Substitutions in a nanobody against an Exiguobacterium methyltransferase

The target, a class I SAM-dependent methyltransferase from Exiguobacterium (possibly one domain of it): MHEQVTKKAARLDSLQRMPAEEVLSYLSLAPDDHVLDLGAGTGYLSLPLAPLVTRVFAADHDQSILDYLETKALKLGLTNVSPLLADFRKLPLANGTIDKTVASISLHEVSPLHDALTEIYRTLKPGGRFLCLELEKQATARGPRVTANEMEQSMRASGFNILEIVHPDSTIANQPVYIIIAKKEA

The starting nanobody: QVQLVESGGGVVQPGRSLRLSCAASGSLSSLFAMGWYRQAPGKQRELVASILVKRSVTNYADSVKGRFTISRDNSKNTMYLQMNSLKPEDTAVYYCYAFELEFINGNPEGEYNYWGQGTQVTVSS

The predicted pose of the binder on its target:
């Protein structure tokens, strides 16, 4: 019964991922930032974010994955990672409280996507930034994927200004990715 | 195993400058980030400036942006904080911080964090 929790954490920790510092370099982090990691998983971005900012809210819908991440953060001596059990379509966060949001390989499964984007926008402070990292849609891909163009259009429809769209050489799960950096107007 | 030693603190008049140094004794083989925290009396410790080592990306709290500069000398395993245009509200104990983080296939694994003992900076007329 508990095998699935251990197998999921092991699968997430075994995924090939691009260097976290490459992703974070697009975000213009500041030491006094409150950052939301939407779909935190086992901490791919939450853990390297923590030493750079005031607070990381590590959001995920799976409590057992959040328990694993919290144990990992404590072993790393990180005390500013706050697990947040959440449905991404209705975040338990007040309006305008987050400086930066990151979502790594987490939005492609949300239906409807618009509801999650609305919550990201709502929780961001004016001038706040949102970084979206997703797998490219490929002809052979299984499961739902959102193209960079579709994600860009959805983000604009939710009120975001798009600052940059990047198609790096780096991969996740040995597959091409895109990164979109967006801003909530001041 | 690793010790961080700060130096360069002192008492200065407003508008003057100080340069803090943080020397690491020992090897920092998986160094991910370094930074400076400060703690004023009765306040919580706050991150003032940080540097992401591999890409040399620097970040600053709004209260010090434009006045403080963080830098590293890789050959000496030393980090610096140049503090210009000092104000009374900059008065605090300043702590050097180093964060090691190993990555396996891009996933963060194993780490150590290190703190210095702190150096006092006092800005008063």
């Amino acid at each position: 019964m508990h095998e699935q929790v251990t197998k999921k954490a092991a699968r997430l920790d075994s995924l090939q991922r691009m260097p976290a510092e490459e992703v974070l370099s697009y975000l213009s982090l500041a030491p006094d930032d409150h950052v939301l990691d939407l779909g935190a998983g086992t901490g791919y971005l939450s853990l390297p974010l923590a030493p750079l900012v005031t607070r990381v809210f590590a959001a995920d819908h799976d409590q057992s994955i959040l328990d694993y991440l919290e144990t990992k953060a404590l072993k790393l001596g990180l005390t500013n990672v706050s697990p947040l059990l959440a449905d991404f379509r209705k975040l338990p966060l007040a309006n305008g409280t987050i400086d930066k949001t990151v979502a790594s390989i987490s939005l492609h499964e949300v239906s409807p996507l618009h509801d999650a984007l609305t919550e990201i926008y709502r929780t961001l402070k004016p001038g706040g930034r949102f970084l979206c990292l997703e797998l490219e849609k490929q002809a052979t891909a299984r499961g739902p994927r959102v193209t960079a163009n579709e994600m860009e259009q959805s983000m604009r429809a939710s009120g975001f200004n798009i600052l940059e769209i990047v198609h790096p050489d780096s991969t996740i799960a040995n597959q091409p990715v895109y990164i979109i950096i967006a801003k909530k107007e001041a | 195993q690793v010790q961080l030693v700060e130096s360069g603190g002192g008492v200065v008049q407003p508008g003057r400058s100080l340069r803090l140094s943080c020397a690491a004794s020992g090897s920092l083989s998986s160094l991910f980030a370094m930074g400076w925290y400060r703690q004023a009396p009765g306040k919580q410790r706050e991150l003032v400036a940080s540097i992401l080592v591999k890409r040399s990306v620097t970040n600053y709290a709004d209260s010090v942006k434009g006045r403080f500069t963080i830098s590293r000398d890789n050959s000496k395993n030393t980090m610096y904080l140049q503090m210009n245009s000092l104000k009374p509200e900059d008065t605090a104990v300043y702590y050097c911080y180093a964060f090691e983080l190993e990555f396996i296939n891009g996933n963060p694994e194993g780490e150590y964090n290190y703190w210095g003992q702190g150096t006092q900076v006092t800005v008063s007329s």

Residues are numbered sequentially along each chain, without an antibody numbering scheme. All structures and changes in binding described here came from computation, not experiment.

The site combined helices and loops. The target's helical L47, P48, P51, L52 and L76, with L78 in a loop, offered a nonpolar surface to the binder's F32, L47, F99, L101 and P108. The binder's CDR2 loop lay against the target's acidic E21 and E22, where binder K54 formed a salt bridge with E21. The long CDR3 loop reached a polar stretch of the target, D13 to R17. The starting nanobody served as the first working design.

The first design combined F99→I and N107→S in CDR3, and its predicted affinity was lower. F99 had rested against the target's P51 and L78, whereas isoleucine reached only P51. N107 had hydrogen-bonded to the target's R17 and the backbone of D13 and L15, while the shorter serine bonded only to D13. New hydrogen bonds from binder K54 and N105 apparently did not compensate.

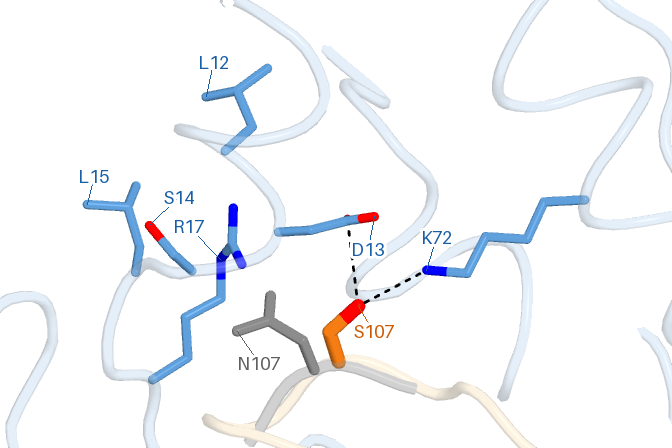
N107→S beside target D13, L15 and R17, with the old side chain gray, the new one orange and target residues blue. These views use one predicted model apiece and draw its polar contacts as dashes; some don't hold up in repeat predictions, and the text doesn't count them.

Pairing F99→I with E109→D, also in CDR3, put the nanobody far behind in the prediction. It could not be placed reliably on the target. Aspartate retained the negative charge that E109 had held near the target's D13, so it offered no obvious relief from repulsion, while isoleucine removed an aromatic ring from the nonpolar surface.

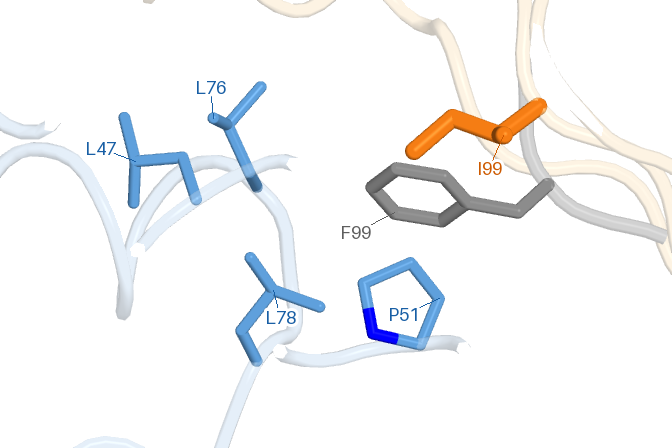
F99→I near target P51 and L78.

R55→Q in CDR2 with G110→A in CDR3 underperformed badly in silico, leaving the binding position uncertain. R55 had lain against the target's E21 and E22, and G110 had grazed its L76. Glutamine removed a positive charge and alanine restricted the backbone, but their effects could not be separated.

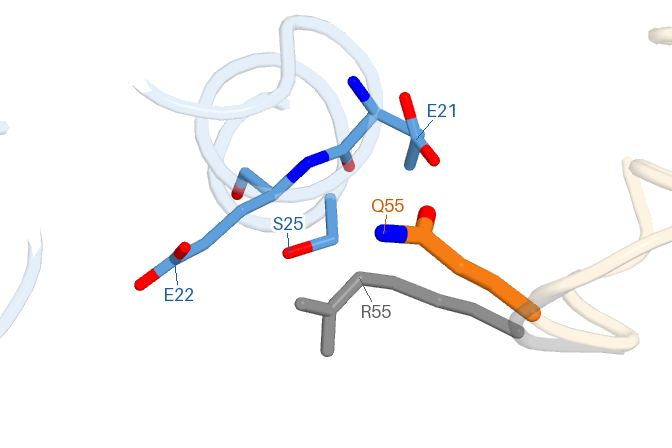
R55→Q laid onto the working design's pose, near target E21, E22 and S25.

With S50→T in CDR2 and F99→K, predicted affinity was much lower, and no dependable complex emerged. S50 had only brushed the target's L52. Lysine put a charge where phenylalanine had covered the target's P51 and L78, plausibly a poor exchange because burying a charge costs it favorable contact with water.

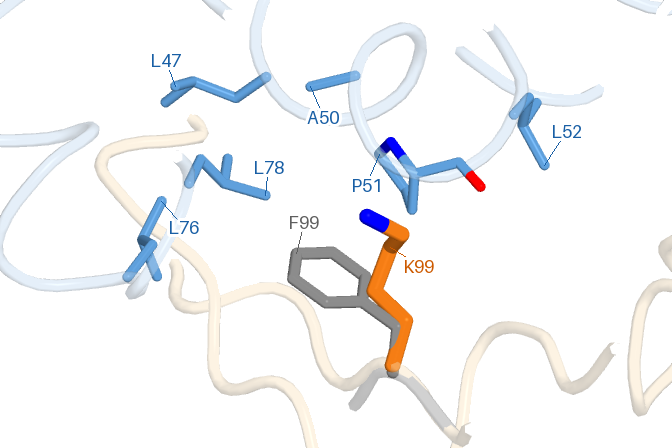
F99→K laid onto the working design's pose, near target P51, L52 and L78.

The CDR3 substitutions P108→W and G110→F also came out far behind in the prediction. P108 had sat against the target's Y44 and L47, with its backbone hydrogen-bonded to K72. Exchanging proline and glycine for large rings may have reshaped or crowded the loop, although the model gave no trustworthy arrangement to inspect.

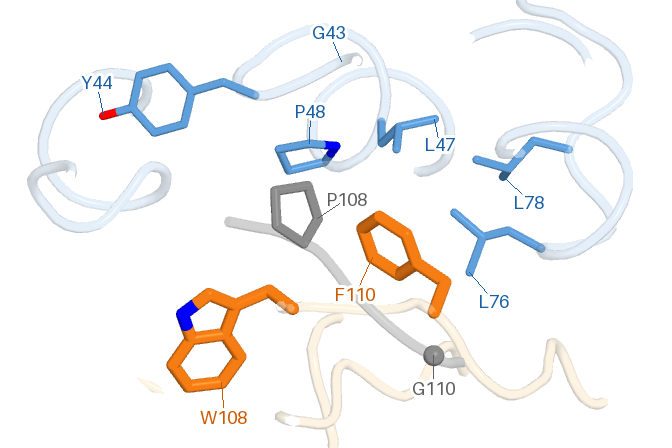
P108→W and G110→F laid onto the working design's pose, near target Y44, L47 and L76.

R55→L alone sharply lowered predicted affinity. Leucine replaced a long, positive side chain beside the target's E21 and E22, and the nanobody's placement became unreliable. The contacts did not establish why, and the result spoke only for this sequence background.

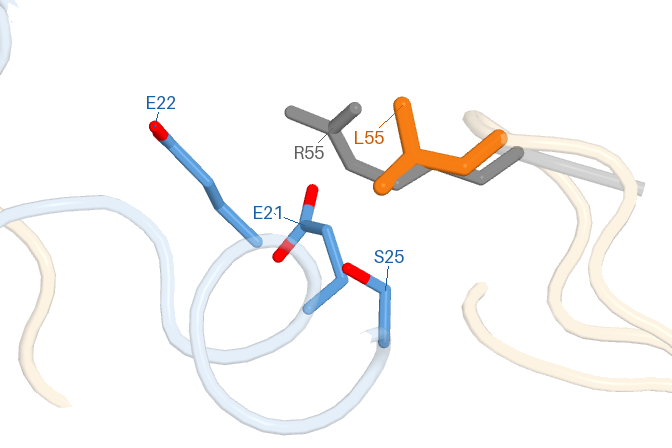
R55→L beside target E21, E22 and S25.

F32→W in CDR1 with L101→E in CDR3 underperformed by a wide margin in silico, without a settled binding position. F32 had touched the target's E21 and P48, and L101 its P48 and L76. Tryptophan demanded more room, while glutamate brought charge to a nonpolar patch. Either could have been costly.

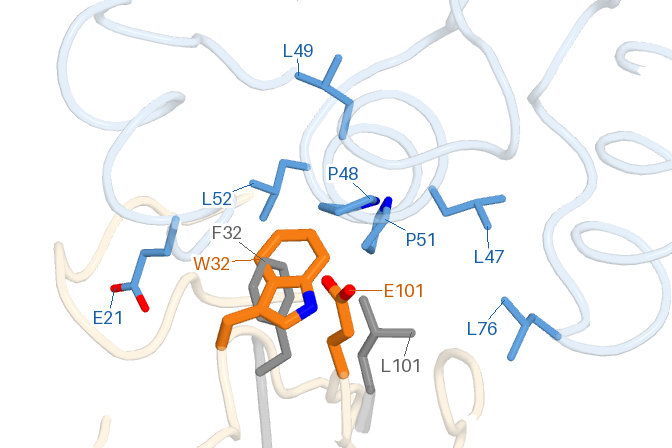
F32→W and L101→E near target E21, P48 and L76.

When L101→E was combined with L52→D in CDR2, predicted affinity was again much lower. The binder's L52 had leaned on the target's E21, which aspartate might repel. No credible complex was available to check this. Both designs containing E101 had fared poorly, but neither isolated it.

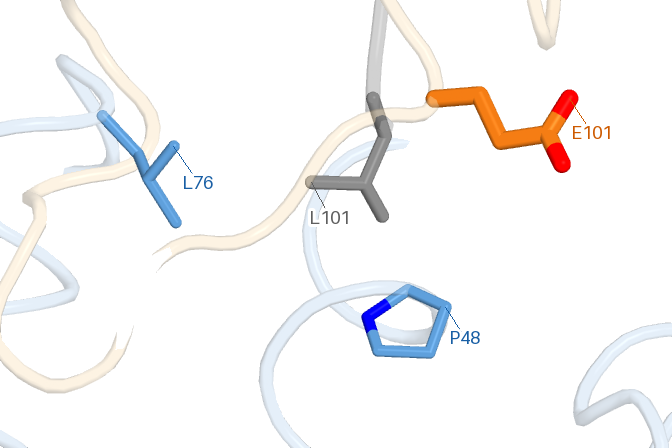
L101→E laid onto the working design's pose, near target P48 and L76.

In CDR3, F103→Y with G110→S fell far behind in the prediction. The original residues had made only glancing contact, F103 with the target's A20 and E21 and G110 with its L76. Those contacts did not explain why the placement became doubtful, though losing glycine's flexibility may have contributed.

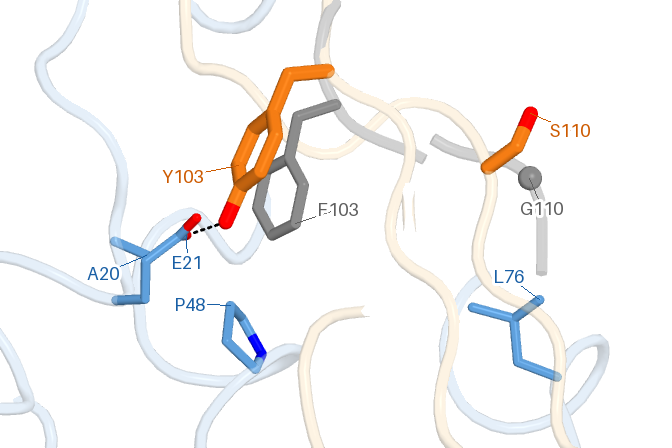
F103→Y and G110→S near target A20, E21, P48 and L76.

A design carrying N107→F and E111→Q, both in CDR3, had much lower predicted affinity and no reliable fit. Phenylalanine could not supply the side-chain hydrogen bonds that asparagine offered the target's D13 to R17 stretch. That seemed the likelier problem, since E111 had only skimmed the target's K75 and L76.

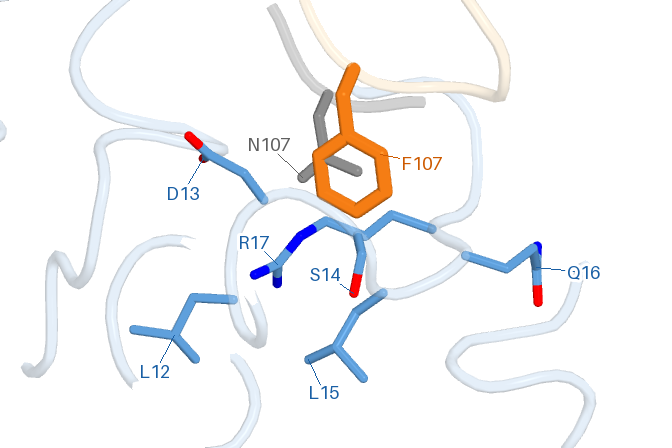
N107→F laid onto the working design's pose, near target D13, L15 and R17.

Y97→L and N105→Q, at the base and middle of CDR3, greatly underperformed in silico. Y97 had contacted the target's P51, while N105 had lain against its Q16 and shared a backbone hydrogen bond with R17. Glutamine could in principle keep that bond, and with the complex poorly defined, the cause remained open.

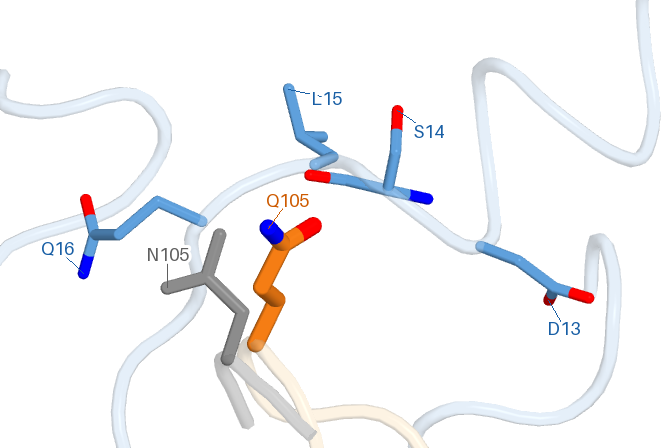
N105→Q near target S14, L15 and Q16.

The single binder substitution L52→K came out far behind in the prediction. Lysine might have been expected to pair with the target's E21, which leucine had touched, yet no convincing complex formed. Together with the aspartate design, this suggested that the position tolerated neither charge well.

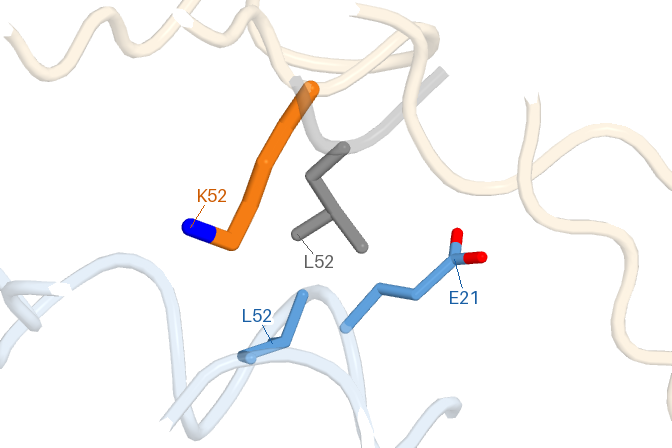
Binder L52→K near target E21 and L52.

L52→I at the same binder position gave higher predicted affinity and became the working design. The contact shifted from the target's E21 to the target's own L52. Isoleucine is as large as leucine but branches nearer the backbone, a shape that may have better suited the nonpolar neighbor.

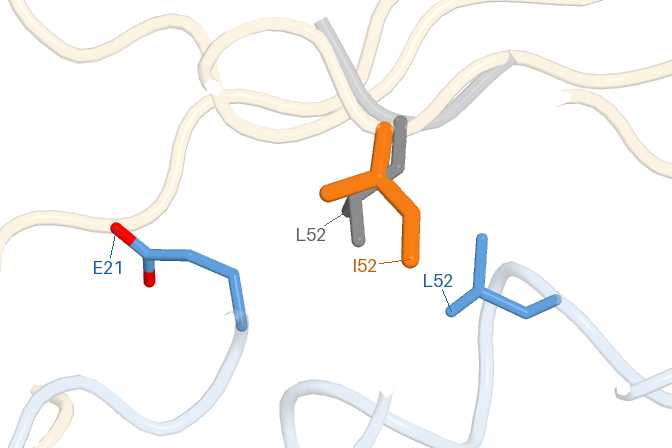
Binder L52→I near target E21 and L52.

On that background, R55→L with E111→A outperformed the working design in silico, and both were kept. R55 had spanned the target's E21, E22 and S25, whereas leucine touched only E21. Alanine settled against the target's L76, which glutamate had merely grazed, so removing charge there may have helped. R55→L had fared very poorly alone, which showed how strongly a predicted outcome could depend on accompanying substitutions.

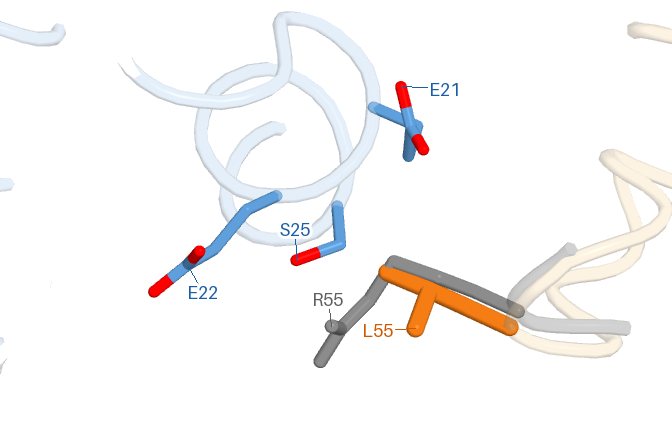
R55→L near target E21, E22 and S25.

Adding F103→Y and N107→S made predicted affinity much lower. F103 now rested on the target's P48, but tyrosine only brushed it and A20. Serine hydrogen-bonded to the target's D13 and K72 in place of asparagine's bonds to R17 and the target backbone. Binder N105 also lost its backbone bond to R17, and P108 left the target's Y44 and P48. Despite a new salt bridge from binder E109 to target K72, the loop appeared less well seated.

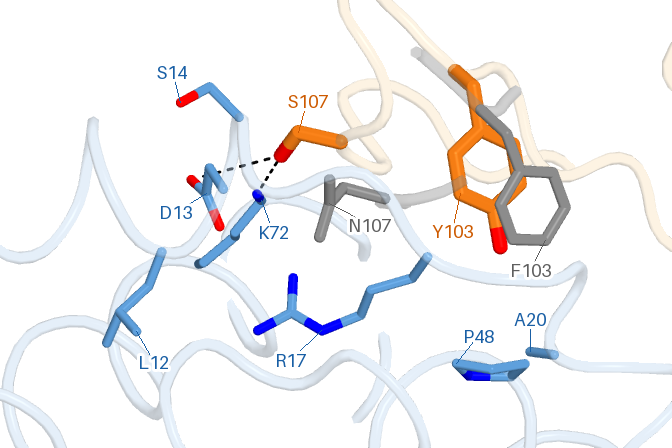
N107→S and F103→Y near target D13, R17, P48 and K72.

L55→S with F99→L came out behind in the prediction. Serine made only faint contact with the target's E21 and S25. Leucine at 99 held the target's P51 but lost L78, as isoleucine had, and binder P108 slipped off target Y44. Both smaller side chains probably covered less of the target.

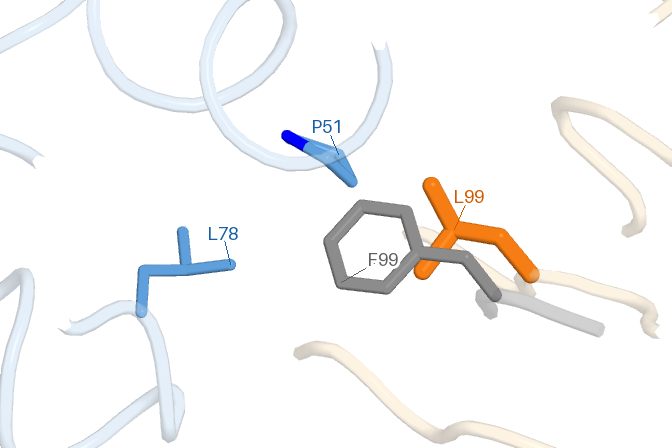
F99→L near target P51 and L78.

The CDR3 pair I104→V and A111→I raised predicted affinity and was carried forward. I104 had no consistent contact, and valine only skimmed the target's D13. Isoleucine at 111 extended alanine's contact with target L76 to L47 and L78, while binder F99 shifted from target L78 to L52. Binder V57 also met target S25, and E109 formed a salt bridge with target K72. Fuller nonpolar packing at 111 was a plausible explanation, though it was not tested alone.

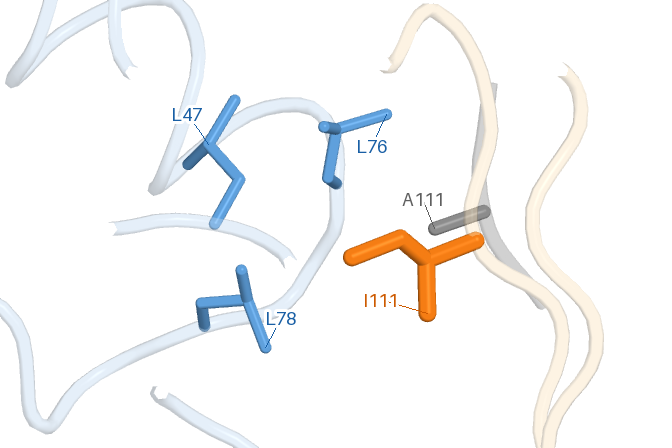
A111→I near target L47, L76 and L78.

With L55→F and E109→Q, the nanobody outperformed the working design in silico, and both were retained. Phenylalanine spread across the target's E21, E22 and S25, where leucine had reached only E21. Glutamine gave up the salt bridge with target K72 but removed the like charge near D13. Binder F32 gained target A20, I52 moved to target L24, and K54 lost its salt bridge with E21. Broader packing and reduced repulsion may together have outweighed the lost ion pairs.

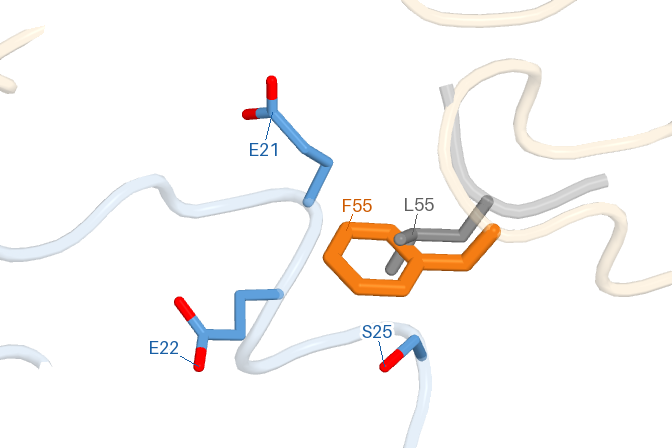
L55→F against target E21, E22 and S25.

This design was the best overall, far ahead of the start in the prediction and with a confidently modelled interface. It carried L52→I, R55→F, I104→V, E109→Q and E111→I.

Final sequence: QVQLVESGGGVVQPGRSLRLSCAASGSLSSLFAMGWYRQAPGKQRELVASIIVKFSVTNYADSVKGRFTISRDNSKNTMYLQMNSLKPEDTAVYYCYAFELEFVNGNPQGIYNYWGQGTQVTVSS

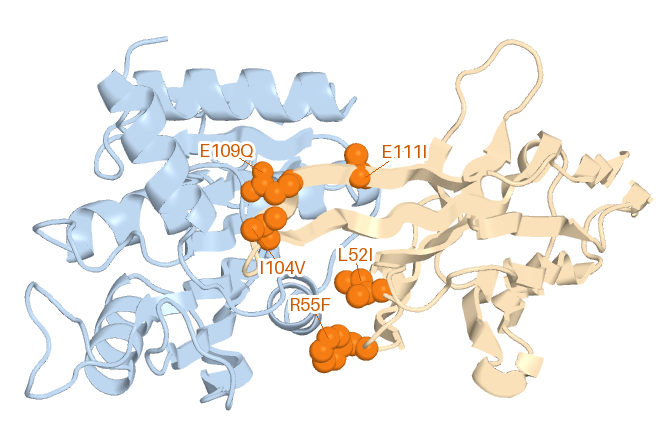
The final complex, with the target pale blue, the binder pale orange and the side chains that differ from the start as orange spheres.

The predictions favored nonpolar side chains over the target's L47, P48, P51, L52 and L76, supplied by the binder's F32, L47, F99, L101, P108 and I111. In CDR2 they favored isoleucine at 52 and, in the final background, a broad aromatic ring at 55, even beside the target's glutamates. The target's D13 to R17 stretch was best served by the hydrogen bonds of binder N105 and N107, with neutral glutamine nearby at 109.

The predictions disfavored charge at binder positions 52, 99 and 101, smaller side chains at 99, tyrosine at 103, and replacement of N107, P108 or G110. Most of that evidence came from paired substitutions, so it was less certain for any one position. Overall, the modelled target preferred close nonpolar packing and an intact hydrogen-bonded CDR3 to simple matching of opposite charges.